Scientist: The target is a PIN family toxin component of a toxin-antitoxin system from a Chlorobiales bacterium.

Target sequence: MKNYQIVVDTNVVISGVRSKDGASALLLERIGQANFTLNISIQLFLEYEEKLHEKTNLEKDEIEKLLAFIFGHATIYESVTRRRPLLSDADDEMIAELALEAKCDAIVTYNKRHFKEIEKFGIEVLNAKECLQQIGVIT

Starting nanobody, numbered sequentially: EVQLVESGGGQVETGGSLRLSCQASGSISSFSMMAWFRQRPGKEREFVATIFGLTGVTTYGSSVKGRFTISRDNAKSTVYLQMNSLKPEDTAVYYCYATEGGEKSWGQGTQVTVSS

Computed backbone of the complex, before any changes:
Amino acid sequence: MKNYQIVVDTNVVISGVRSKDGASALLLERIGQANFTLNISIQLFLEYEEKLHEKTNLEKDEIEKLLAFIFGHATIYESVTRRRPLLSDADDEMIAELALEAKCDAIVTYNKRHFKEIEKFGIEVLNAKECLQQIGVIT
Amino acid sequence: EVQLVESGGGQVETGGSLRLSCQASGSISSFSMMAWFRQRPGKEREFVATIFGLTGVTTYGSSVKGRFTISRDNAKSTVYLQMNSLKPEDTAVYYCYATEGGEKSWGQGTQVTVSS
């Protein structure tokens, strides 16, 4: 059975750590379950690590446990085909290129307008709540 | 800044083995992860293997899985890459990488050349 394929923008991961009762936290808790598949690149994973250290109050061991959990349950892309820039922000471009390479159904982000151009390639741009609704975790 | 120094590179025939070492200037028990990357001729730097500091979880690039093994010795502040069944496409400069508290450290690299 084909799972829903997503890429999760770093701001969703940060939000999920900062607010345990929100949609982002629930999405993170569902990683590794049957509702969807998380796709990451090594570059995106390193950004997760950097921003978790910068923007959260998690201790080093808590960050490592979260990252190990994500890395152990996600589909990992070692390299992503470089394309001509589609977007103005390099970090957003990295996420868009990954979504195209992985043939994702959606990018999950709180900066939806940054990814408007990617929708023409058949990739939905959703926040965490919308993603959870799409995969049937919530109504 | 933590210094990382790679060693163990060299020339080997197809099917051979090499063991790379990465010596850190300080304790590696404080690192969230250590990894090996490589840069093949004319290519961008790519992921090879990683090991996490607390959990010891390892993950490998698809082209090396089953052939390469990452390990560590915390007492020696050293991370290893055992490379078996080497192929010409494994020819690259291999870089040690580590993160600690959001800081990123790269080694200067060690050349591995696999001859046919």

Colleague: All structures and binding effects here come from computation, not measurement.

Scientist: I'd welcome your opinion on whether Tyr97Arg, in the binder's CDR3, pushes predicted affinity up or down.

Colleague: Down. Tyr97 has no stable target contact, yet with arginine the complex can't be placed reliably. The contacts don't explain the loss, and the starting design remains the parent sequence.

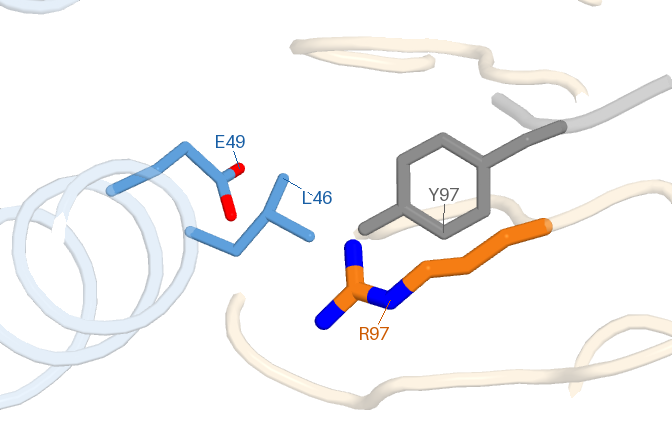
Tyr97Arg near Leu46 and Glu49, with the old side chain gray, the new one orange and target residues blue. Throughout, dashed lines are the polar contacts of just the one model drawn; a bond that most other predictions lack is treated as absent in the text.

Scientist: Do Phe52Thr and Gly53Phe in CDR2 sacrifice binding strength?

Colleague: Yes, predicted strength drops, and no reliable pose emerges. Phe52 rests against target Phe45, Glu64, Leu67 and Ala68, while Gly53 grazes Glu64. Threonine may underfill that largely hydrophobic patch, or the new ring at 53 may crowd it. Neither is kept.

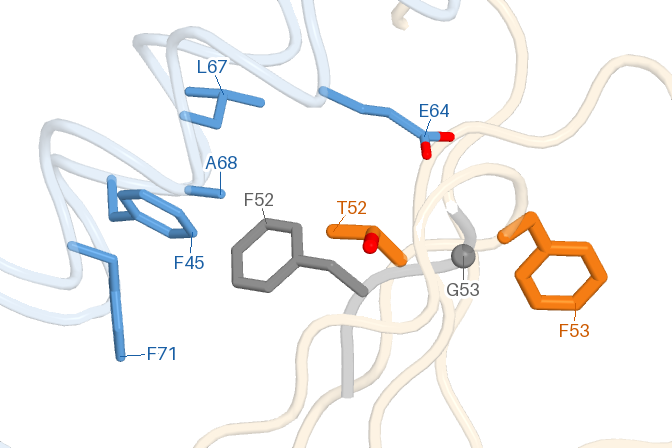
Phe52Thr and Gly53Phe with target Phe45, Glu64, Leu67, Ala68 and Phe71.

Scientist: Quick question: do Ser32Lys in CDR1 and Gly102Arg in CDR3 make the binder bind better?

Colleague: Yes, predicted binding rises sharply. Lys32 replaces serine's hydrogen bond to target Glu49 with a salt bridge and lies against Leu46. Arg102 forms a salt bridge with target Glu50, where glycine made no lasting contact. Positive charge plausibly suits this acidic stretch, though I can't divide the credit. Both enter the parent sequence.

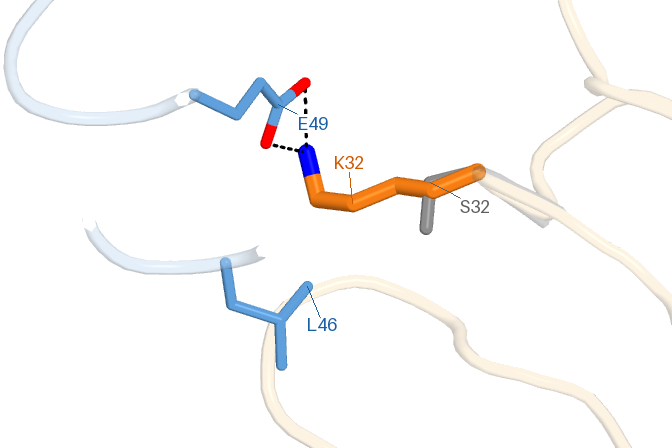
Ser32Lys with target Leu46 and Glu49, the old binder laid onto the new pose.

Scientist: Are Thr99Asn and Lys104Gln in CDR3 neutral as far as binding goes?

Colleague: No, they're predicted to be beneficial. Both old residues only skim target Ile42 and Leu46. Asn99 still just brushes Leu46, but Gln104 settles against it, and binder Trp106 gains contact with Ile42. Closer packing may explain the gain, and both carry forward.

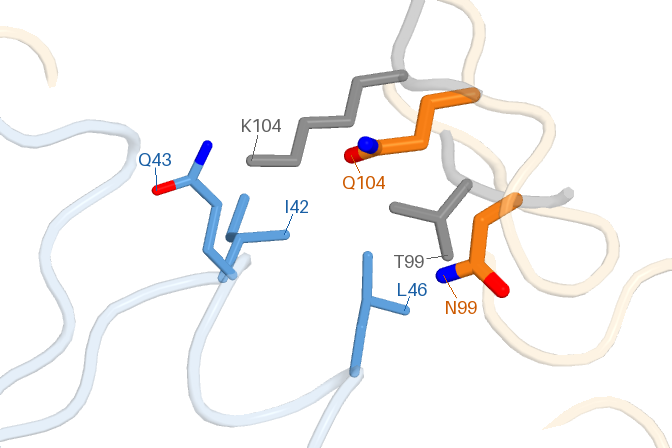
Lys104Gln and Thr99Asn with target Ile42, Gln43 and Leu46.

Scientist: Does Leu54Pro in CDR2 move affinity up or down?

Colleague: Far down, in the prediction. Leu54 leans on target Lys60 and Asp61, and its backbone hydrogen-bonds to Glu64. Proline loses all that and hardly reaches Glu64. It lacks an amide hydrogen and restricts the backbone, which probably suits this loop poorly. Leucine stays.

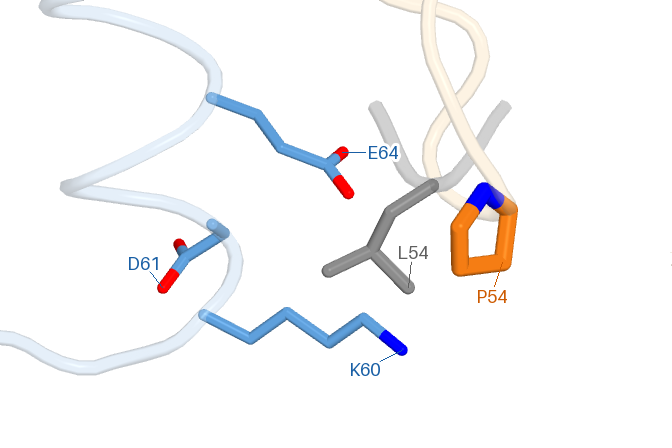
Leu54Pro with target Lys60, Asp61 and Glu64.

Scientist: Do Tyr97Phe and Asn99Arg cost binding strength?

Colleague: Yes, the predicted cost is large, and the pose becomes uncertain. In the parent sequence, Tyr97 now sits against target Ile42, and Asn99 brushes Leu46. Either the missing hydroxyl or arginine's bulk could be responsible. Both are dropped.

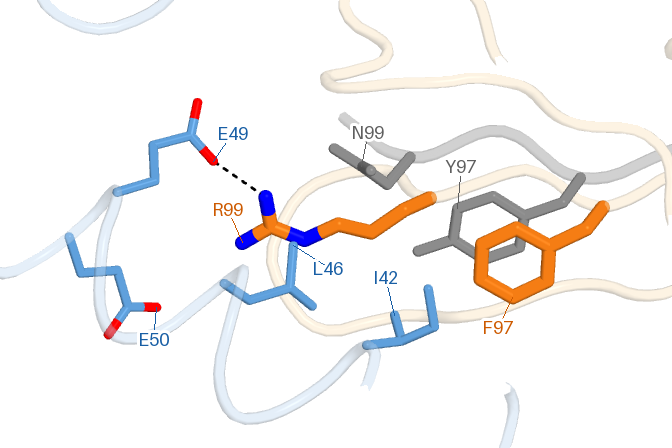
Asn99Arg and Tyr97Phe with target Ile42, Leu46, Glu49 and Glu50.

Scientist: Do Phe52Tyr and Thr55Ala in CDR2 improve binding?

Colleague: No, the candidate is expected to bind much worse. Tyr52 gains a hydrogen bond to target Glu49 but loses Ala68. Thr55 touches target Asp61 and hydrogen-bonds to Glu64 through backbone and side chain, whereas alanine scarcely meets Glu64. The new bond apparently can't offset those losses, so the parent sequence stands.

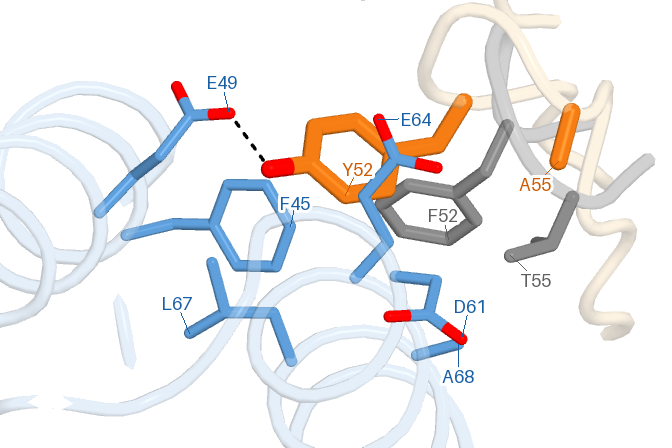
Phe52Tyr and Thr55Ala with target Phe45, Glu49, Asp61, Glu64, Leu67 and Ala68.

Scientist: Is Thr55Lys a neutral mutation?

Colleague: No, it's predicted to be highly detrimental, leaving no dependable pose. Lysine might seem a match for target Asp61 and Glu64, but it removes the short, hydroxyl-bearing side chain that bonds to Glu64. Fit probably matters more than charge here, and threonine stays.

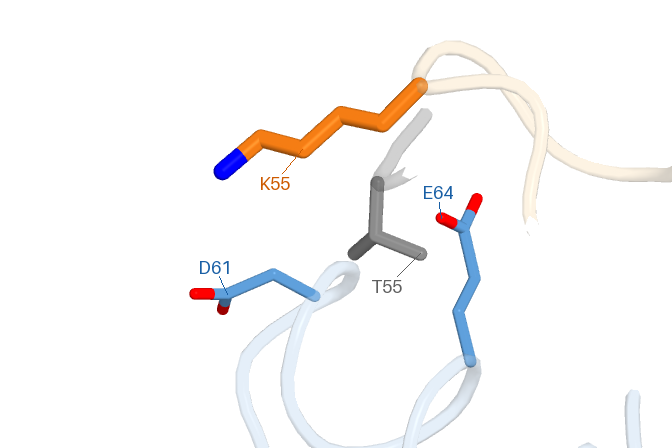
Thr55Lys with target Asp61 and Glu64.

Scientist: Which way do Thr50Glu in CDR2 and Tyr97Ser push affinity?

Colleague: Steeply down, by prediction, with no trustworthy placement of the binder. Thr50 lightly touches target Phe71, an unpromising neighbor for a negative charge, and serine removes the ring that meets target Ile42. Either could hurt, and neither is retained.

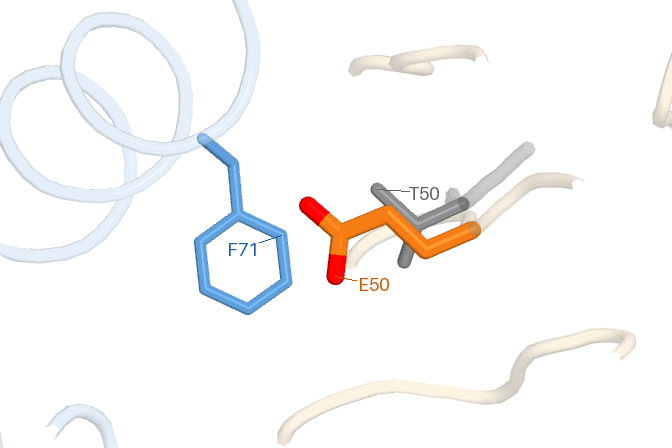
Thr50Glu with target Phe71.

Scientist: Does Thr55Asn sacrifice binding strength?

Colleague: Yes, a great deal in the prediction, and the pose is again unresolved. Asparagine can hydrogen-bond, so polarity alone seems insufficient. Threonine's branched shape may hold its hydroxyl just where target Glu64 needs it. The parent sequence is unchanged.

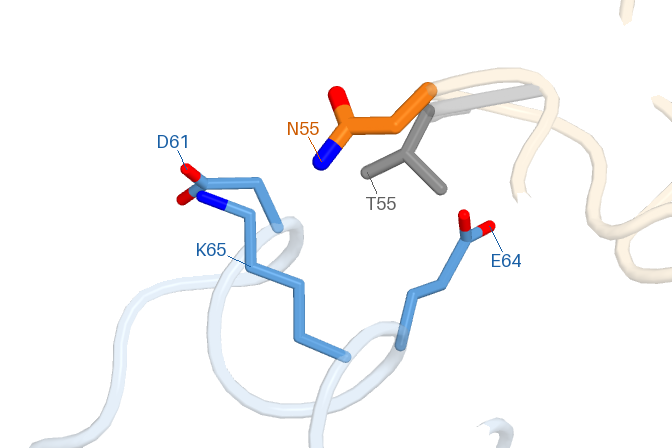
Thr55Asn laid onto the earlier design's pose, with target Asp61, Glu64 and Lys65.

Scientist: Do Phe31Leu in CDR1 and Leu54Arg make it bind better?

Colleague: No, predicted binding is worse. Neither residue at 31 holds a target contact. Arg54 keeps the backbone bond to target Glu64 and the contact with Lys60, and adds a salt bridge with Asp61. Those contacts don't account for the decline; Phe31 might help shape its loop. The pair is set aside.

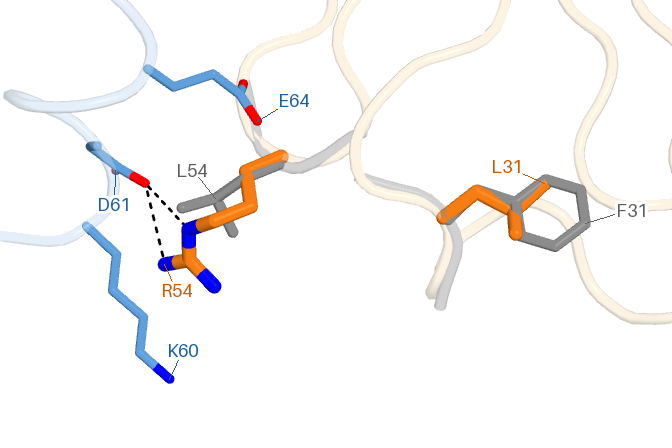
Leu54Arg and Phe31Leu with target Lys60, Asp61 and Glu64.

Scientist: Are Lys32Ser and, in CDR2, Val57Asp neutral for binding?

Colleague: No, the computed effect is beneficial. The restored Ser32 trades the salt bridge with target Glu49 for a hydrogen bond, and Asp57 rests on target Ala68 as valine did. Binder Asn99 now touches Leu46 and bonds to Glu49, while Gly53's backbone bonds to Glu64. Serine may leave room for Asn99, though neither mutation is isolated. This becomes the parent sequence.

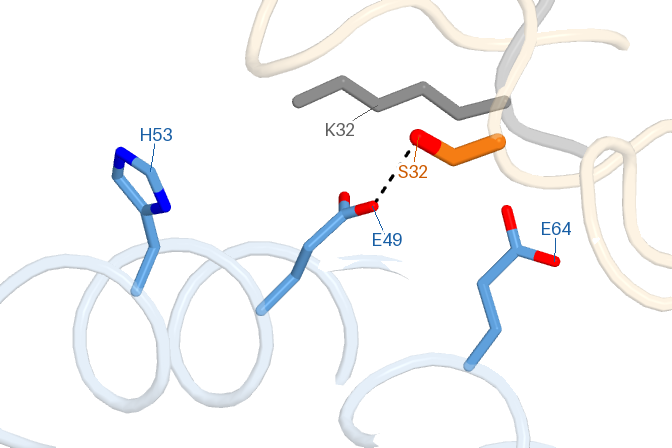
Lys32Ser with target Glu49, His53 and Glu64.

Scientist: What's your view of Ser32Tyr with Leu54Arg: affinity up or down?

Colleague: Down by a wide margin, as modelled. Tyr32 spreads over target Phe45, Glu49, Glu64 and Leu67, but the hydrogen bonds from binder positions 32 and 99 to Glu49 disappear. Arg54 again pairs with target Asp61. I suspect the bulky ring disrupts the bonding around Glu49. The candidate isn't adopted.

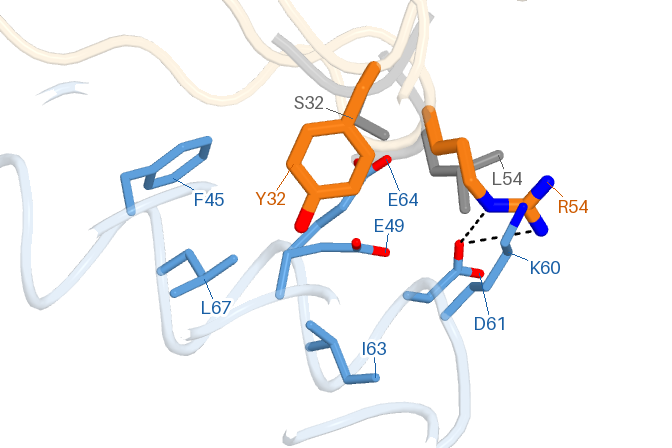
Leu54Arg and Ser32Tyr with target Phe45, Glu49, Lys60, Asp61, Glu64 and Leu67.

Scientist: Do Phe31Tyr and Phe52Tyr give up binding strength?

Colleague: Yes, the predicted loss is severe, with no convincing pose. Phe31 only grazes target Glu64, while Phe52 nestles among Phe45, Glu64, Leu67, Ala68 and Phe71. A hydroxyl may be unwelcome in that mostly nonpolar site, although Tyr52 never appears as a lone mutation. Both phenylalanines stay.

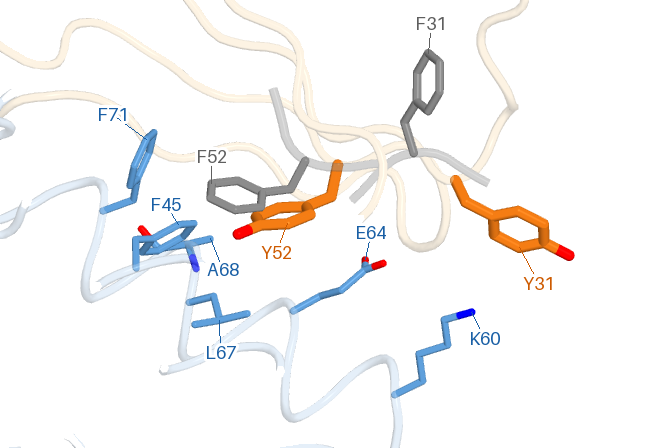
Phe52Tyr and Phe31Tyr with target Phe45, Lys60, Glu64, Leu67, Ala68 and Phe71.

Scientist: Is binding any better with Leu54Ser and Arg102Ser?

Colleague: No, it's predicted to be much worse. Ser54 adds a hydrogen bond to target Glu64 but gives up leucine's packing against Lys60 and Glu64. Ser102 loses the Glu50 salt bridge and the Leu46 contact, and binder Thr55 loses its side-chain bond to Glu64. These positions seem to need longer side chains, so neither serine is kept.

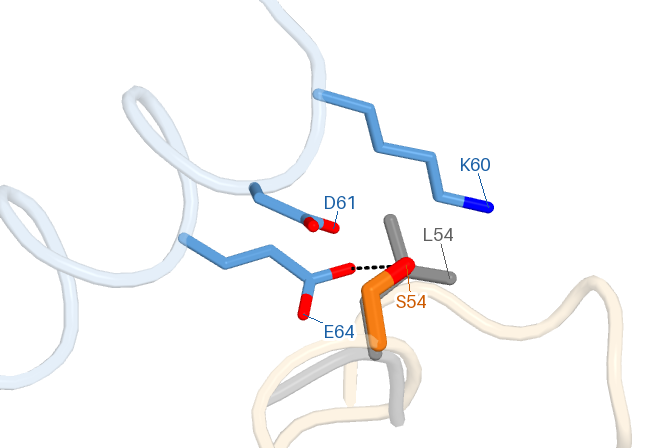
Leu54Ser with target Lys60, Asp61 and Glu64.

Scientist: Is Gly53Ala neutral as far as binding goes?

Colleague: Yes, about neutral in the prediction. Position 53 loses its backbone bond to target Glu64, and binder Thr55 its side-chain bond. The contacts don't show why that costs so little, but it cautions against crediting any single bond. Glycine stays.

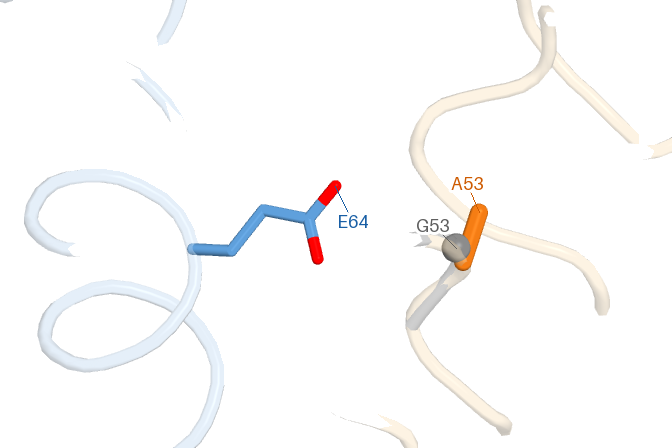
Gly53Ala with target Glu64.

Scientist: Does Leu54Arg by itself push affinity up or down?

Colleague: Up, according to the prediction, and it's kept. Arg54 preserves leucine's backbone bond to target Glu64 and its packing on Lys60 and Glu64, and also lies against Asp61. No salt bridge appears, and Lys60's like charge is close, so broader packing may be the benefit. The earlier losses with Arg54 may therefore reflect its partner mutations or, in the first case, a different parent sequence.

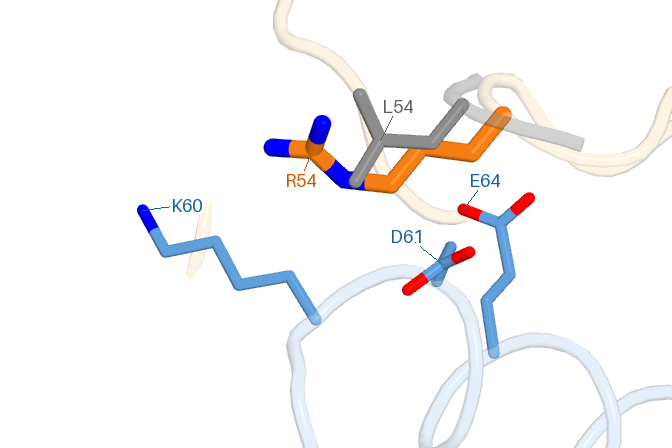
Leu54Arg with target Lys60, Asp61 and Glu64.

Scientist: Which design comes out best overall?

Colleague: That candidate, with Leu54Arg, Val57Asp, Thr99Asn, Gly102Arg and Lys104Gln. It's predicted to bind far better than the start, with a confidently modelled interface.

Final sequence: EVQLVESGGGQVETGGSLRLSCQASGSISSFSMMAWFRQRPGKEREFVATIFGRTGDTTYGSSVKGRFTISRDNAKSTVYLQMNSLKPEDTAVYYCYANEGREQSWGQGTQVTVSS

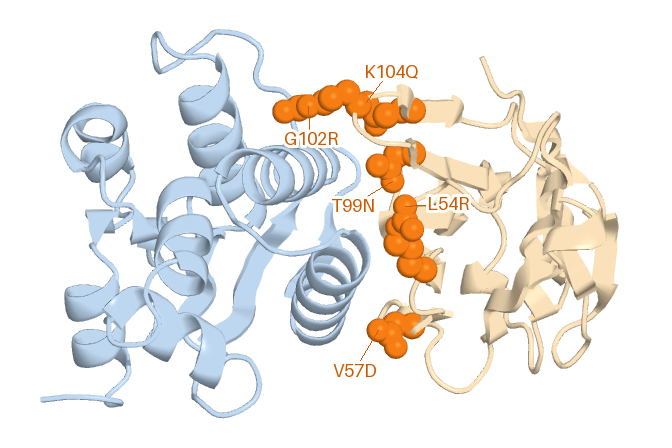
The final complex, with the target pale blue, the binder pale orange and side chains that differ from the start as orange spheres.

Scientist: So what does this target want from a binder?

Colleague: The predictions favor nonpolar cover for its hydrophobic helical surface. Binder Phe52 sits among target Phe45, Leu67, Ala68 and Phe71, supported by Met33 and Thr50, while binder Phe37, Tyr97 and Trp106 cover target Ile42.

Around that, they favor well-fitted polar groups. Target Glu64 takes hydrogen bonds from the CDR2 backbone and Thr55, with a long side chain at binder position 54, preferably arginine, alongside. Target Glu49 pairs with the compact Ser32 and Asn99, and target Glu50 with Arg102, which joins Gln104 against Leu46.

They argue against proline at binder position 54, replacing Thr55 or Tyr97 and, less certainly because those mutations come in pairs, altering Phe31 or Phe52 or putting a ring at 32. Adding positive charge merely because the target has acidic residues nearby is no sure route to better predicted binding.